The starting design was a 73-residue minibinder that laid its second and third helices against a largely helical surface of its target, a DUF1318 domain-containing protein from Hahellaceae.

Target sequence: MSFTRLSKPLRFLAVLPAIALLSLQAWALDLEEAKNQGLIGEQPNGYVAAVVSSPEAEALVQEINAKREDAYVRVAEKNKIDVSKVGALAGKKLIEKSEPGQFVRLPNGQWQKL

Starting binder sequence: ESPFARLLRRAASGNAEDRREVLRAFDEMIDILDRGEPGPDPDDPEARENYEISREGFIVYVRLAEREEARQQ

Computed backbone of the complex, before any changes:
Amino acid sequence: MSFTRLSKPLRFLAVLPAIALLSLQAWALDLEEAKNQGLIGEQPNGYVAAVVSSPEAEALVQEINAKREDAYVRVAEKNKIDVSKVGALAGKKLIEKSEPGQFVRLPNGQWQKL
Amino acid sequence: ESPFARLLRRAASGNAEDRREVLRAFDEMIDILDRGEPGPDPDDPEARENYEISREGFIVYVRLAEREEARQQ
Repeated sequence: MSFTRLSKPLRFLAVLPAIALLSLQAWALDLEEAKNQGLIGEQPNGYVAAVVSSPEAEALVQEINAKREDAYVRVAEKNKIDVSKVGALAGKKLIEKSEPGQFVRLPNGQWQKL
Repeated sequence: ESPFARLLRRAASGNAEDRREVLRAFDEMIDILDRGEPGPDPDDPEARENYEISREGFIVYVRLAEREEARQQ
């Protein structure tokens, strides 16, 4: 006789993991969505920042900026210049690409809604 | 000479088509950054190659911008 095969855990397992997996794919706040909602904006230095601080926005900012830093560092190494110069060049273009309703940070540090 | 070095040299010499190619590759890299996408699919060789081309364009674009800045000094 084996009691260890199954029972109560399966009811919770089916509900919680399935919802979490679907929610992750359907609810993952991507950068475009965060920009359109006015939660995250572009900065002159080529890194994003949270316009409205929240755990979700700050987590996304951290993820995006890690990817940007990696790209900028590789370009800076090839050109033998400071990473901040690479970031500033990209930031200018990323701000120019920003769409109406999105936020960009002005050189004085204030957010501007486009 | 590598294809990258050839492109850099030709674009720096003022060849308009080569400069446009650099700008297109740079703009693609900017689009990648703007979308916040993960890296290319490791199981898609074409996606990896396209990402590398975009990164090369970014590198060359920065070199051209740095040269222009130095010339204005």

On helix 2, the binder's I30 nestled among target A90, K93, L94 and K97, while D31 and D34 formed salt bridges with target lysines. On helix 3, the binder's F58, I59 and V62 covered a patch around target V75, and R63 hydrogen-bonded to target K78 and N79. All structures and outcomes here were computed, with no affinity measured. Each variant was compared with the reference, the best design up to that point.

## I30M and V62L

The substitutions I30M and V62L made predicted binding much weaker. The pose shifted: M30 kept target L94 but exchanged A90, K93 and K97 for R68, and L62 exchanged target N79 and V86 for A90. Both positions stayed hydrophobic, which suggests a problem of shape, though neither substitution can be blamed alone.

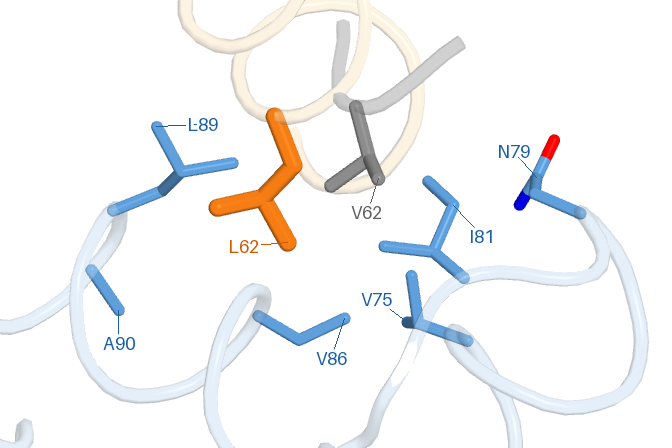
V62L beside target V75, N79, V86, L89 and A90, with the old side chain in gray, the new one in orange and target residues in blue. Throughout, dashed lines are the polar contacts of just the one model drawn; the description keeps to bonds found in a majority of the models.

## G36A and E37N

With G36A and E37N in the loop after helix 2, the modelled interface deteriorated sharply, and the binder could no longer be placed reliably. G36 had made a backbone hydrogen bond to target K67, which E37 only grazed. The loop may have needed glycine's flexibility, the negative charge, or both.

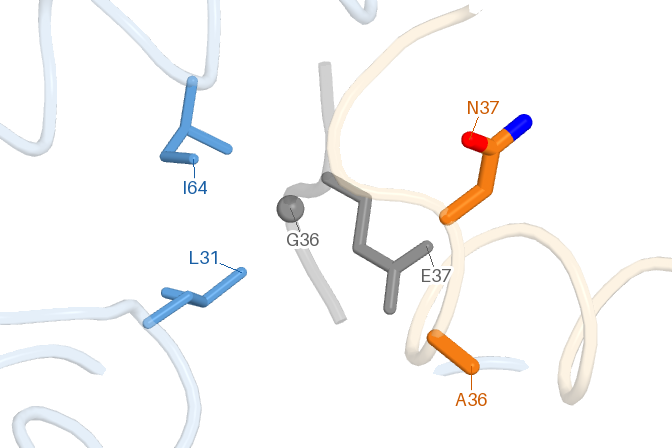
G36A and E37N overlaid on the reference pose, near target L31 and I64.

## I59Y

I59Y, on helix 3, was computed to be highly unfavorable. Tyrosine lay against target K78 and N79 but lost isoleucine's contact with V75 and its backbone hydrogen bond to N79. The binder's R63 also lost backbone hydrogen bonds there, so the ring was probably too bulky.

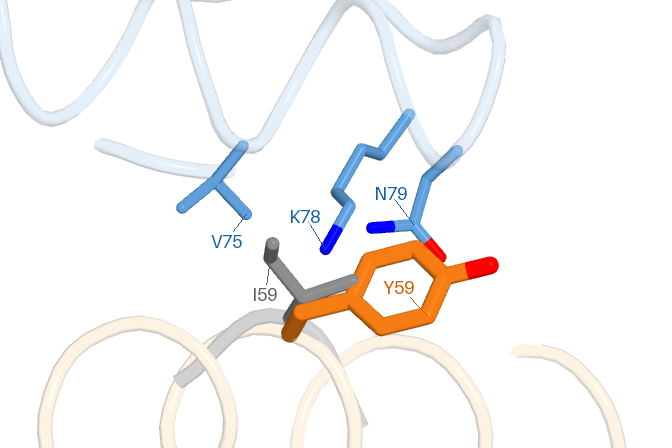
I59Y beside target V75, K78 and N79.

## E56D and E66M

Combining E56D and E66M gave stronger predicted binding, and this variant became the reference. Position 56 had no stable target contact before or after. M66 kept glutamate's contact with target I81 and added N79. Methionine is a plausible partner for that nonpolar isoleucine, but the gain belongs to the pair.

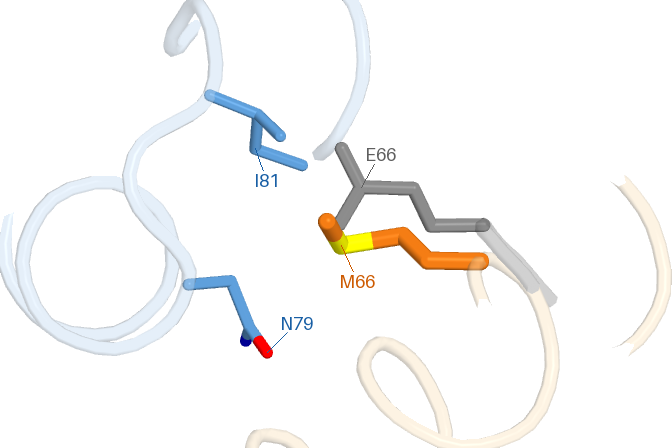
E66M beside target N79 and I81.

## R35I

R35I, at the end of helix 2, left predicted binding far weaker. Both side chains only brushed target L31, so local contacts do not explain the drop. Elsewhere, contacts were rearranged: the binder's L33 left target Y72, and I59 lost its backbone hydrogen bond to target N79.

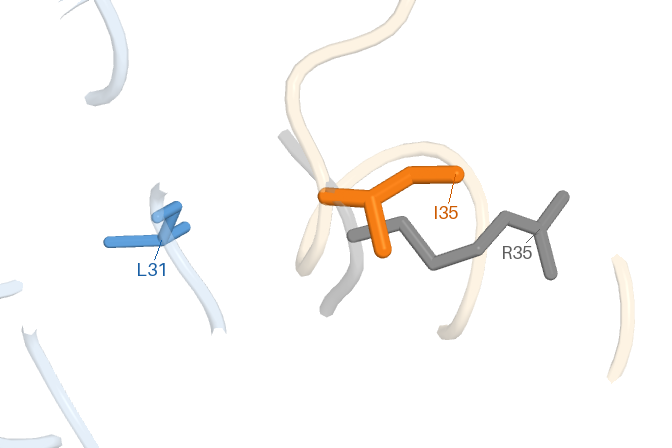
R35I near target L31.

## D34E and R63S

The pair D34E and R63S was computed to be strongly unfavorable, yielding no trustworthy pose. D34 had formed a salt bridge with target K35 while sitting near the acidic E42, an arrangement a longer side chain might upset. Serine probably could not reproduce R63's hydrogen bonds to target K78 and N79. Either could account for the loss.

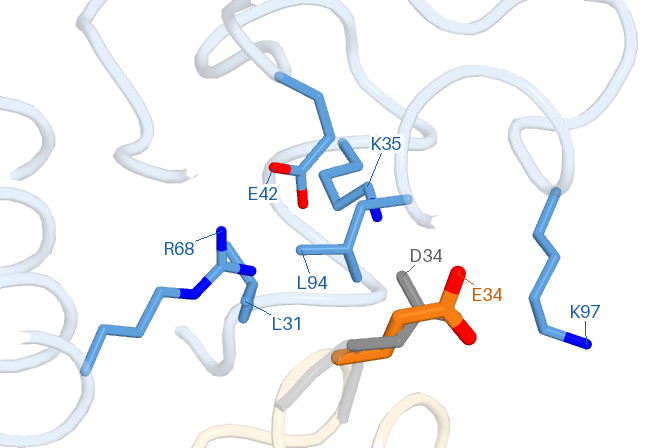
D34E among target L31, K35, E42, R68, L94 and K97.

## I59V

After I59V, predicted binding was about the same, and the reference stood. Valine, one carbon smaller, preserved the packing against target V75 and K78 and the backbone hydrogen bond to N79. Isoleucine's extra carbon therefore seemed dispensable.

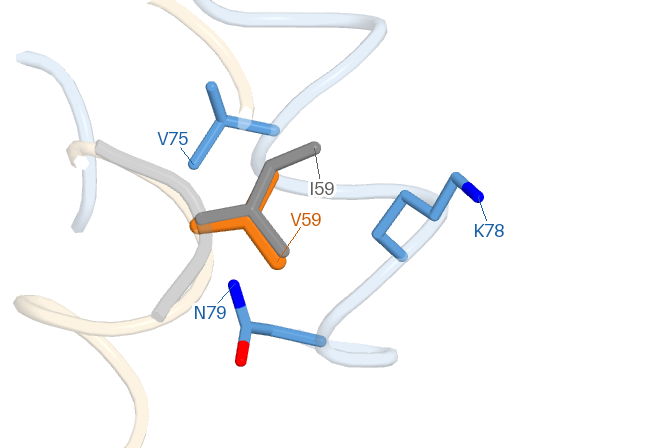
I59V beside target V75, K78 and N79.

## I59Q

The modelled interface deteriorated markedly with I59Q. Glutamine still touched target V75 and K78, but the backbone hydrogen bonds from binder positions 59 and 63 to target N79 disappeared. A longer, polar side chain apparently fitted poorly against valine and the hydrocarbon stem of lysine.

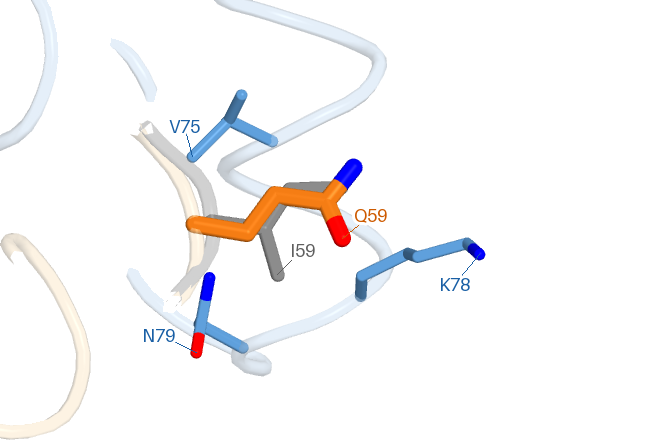
I59Q beside target V75, K78 and N79.

## R55I

R55I, on helix 3, improved the modelled interface and was carried forward. Arginine had held a positive charge close to target R74. Isoleucine packed against both R74 and A71 of the target, and the binder's E52 gained a salt bridge with R74. Trading repulsion for attraction and nonpolar contact is the likely explanation.

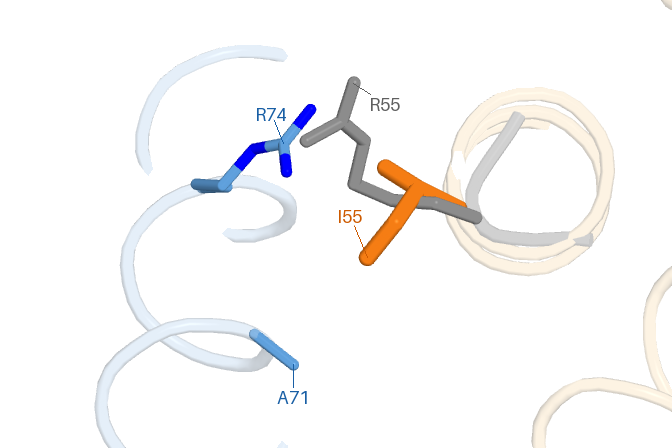
R55I beside target A71 and R74.

## F4M

F4M, on helix 1, made little difference to predicted binding and was not kept. Phenylalanine had rested on target K78, whereas methionine made no lasting contact, suggesting that this interaction contributed little.

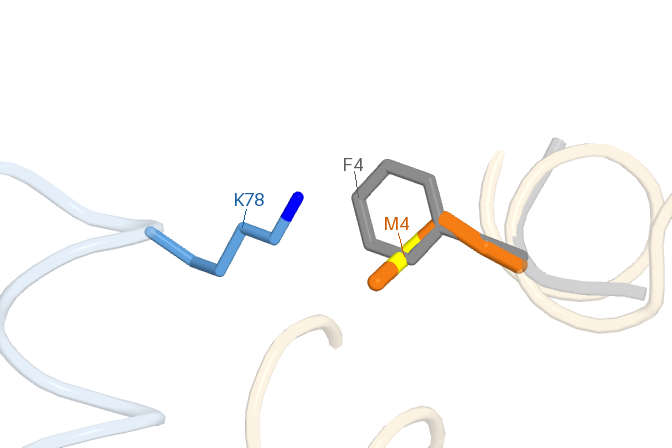
F4M near target K78.

## I55L

I55L was computed to be roughly neutral, so isoleucine stayed. Leucine retained target A71 and R74 and also reached V75. Either branched hydrophobic side chain seemed to serve, and the added contact brought no clear benefit.

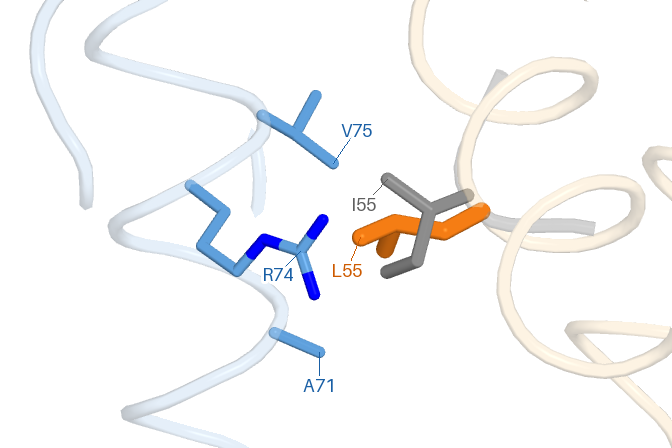
I55L beside target A71, R74 and V75.

## Y61W and E69D

Predicted binding was weaker with Y61W and E69D, both on helix 3. Tyrosine had skimmed target K93, and tryptophan settled against target L89. The shorter D69 lost glutamate's salt bridge to target K85. That loss may have outweighed the new packing, although the substitutions were not tested separately.

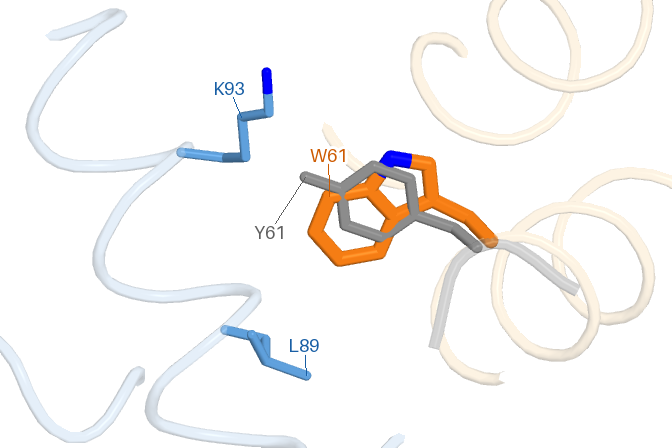
Y61W beside target L89 and K93.

## D27N

D27N left the modelled interface about as good as before, and the reference was retained. Neither residue at this helix 2 position engaged the target steadily, which may be why removing the charge mattered so little.

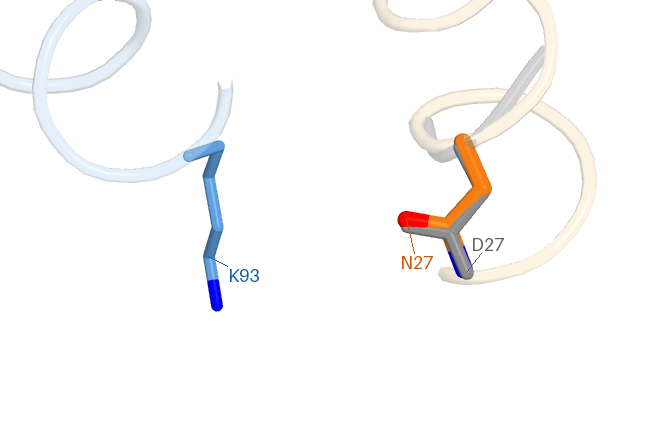
D27N near target K93.

## I59A

I59A strengthened predicted binding and entered the reference. Alanine still touched target V75 and K78 and kept the backbone hydrogen bond to N79, while the binder's D56 gained a salt bridge with target K78. With valine neutral and tyrosine and glutamine very unfavorable in earlier references, this looks like a tight spot where a small nonpolar residue lets the helix sit comfortably.

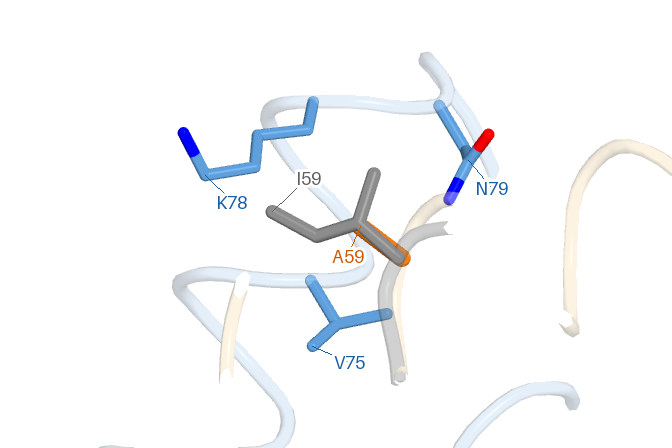
I59A beside target V75, K78 and N79.

## S13A and D43S

Together, S13A and D43S had no clear effect on predicted binding and were dropped. Neither position, one on helix 1 and the other in a loop, held a persistent target contact before or after.

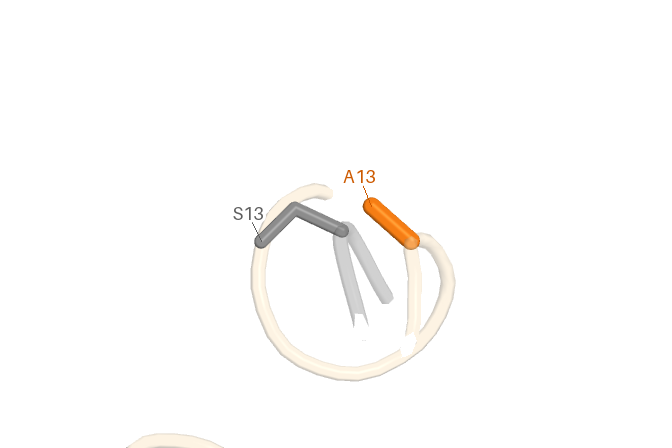
S13A, with no target residue close enough to be drawn.

## D27E and A65V

The variant with D27E and A65V was computed to be level with the reference and did not replace it. Position 27 again found no steady partner, and V65 only just reached target L89, probably too lightly to matter.

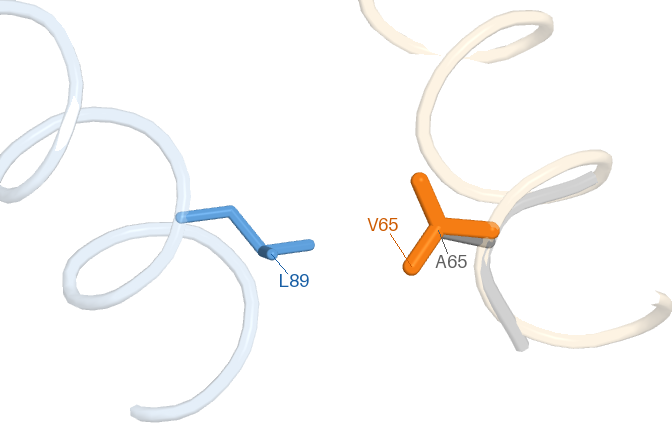
A65V near target L89.

## E52P and D56N

E52P and D56N caused a large deterioration in the modelled interface. P52 lost the salt bridge to target R74, and N56 made only a hydrogen bond to target K78 where aspartate had paired charges. Proline may also have disturbed helix 3. New salt bridges elsewhere did not compensate.

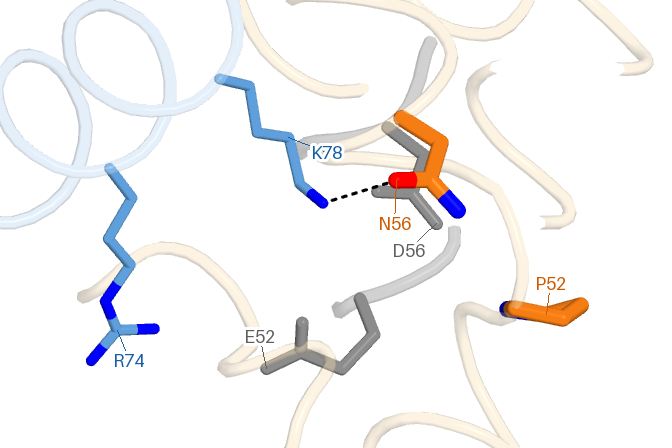
E52P and D56N beside target R74 and K78.

## What this target wants

The best design carried R55I, E56D, I59A and E66M. Its interface was modelled with confidence, and its predicted binding was much stronger than that of the starting design.

Final binder sequence: ESPFARLLRRAASGNAEDRREVLRAFDEMIDILDRGEPGPDPDDPEARENYEISIDGFAVYVRLAMREEARQQ

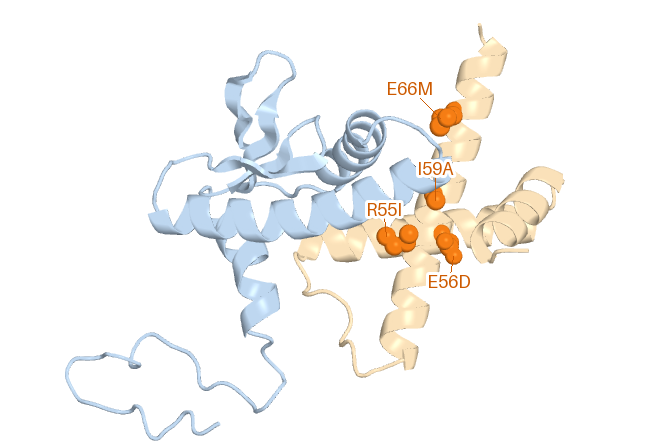
The final complex, with the target in pale blue, the binder in pale orange and the side chains that differ from the start as orange spheres.

The predictions favor a hydrophobic center spread over two binder helices. I30 and L33 cover target Y72, A90 and L94, while F58 and V62 cover target V75, V86 and L89. Beside them, position 59 does best small and nonpolar, and position 55 with isoleucine or leucine. Methionine at 66 appears to suit target I81, though it was only introduced together with E56D.

Around that center, the models favor acidic residues facing the target's positive charges: binder D31 with target K97, D34 with K35, E52 with R74, D56 with K78 and E69 with K85. The binder's R63 adds hydrogen bonds to target K78 and N79.

The predictions argue against bulky or long polar residues at binder position 59, a positive charge at 55 and, for unclear reasons, isoleucine at 35. Paired substitutions also suggest caution in reshaping I30 and V62, altering the loop at G36 and E37, or disturbing R63 and the salt bridges.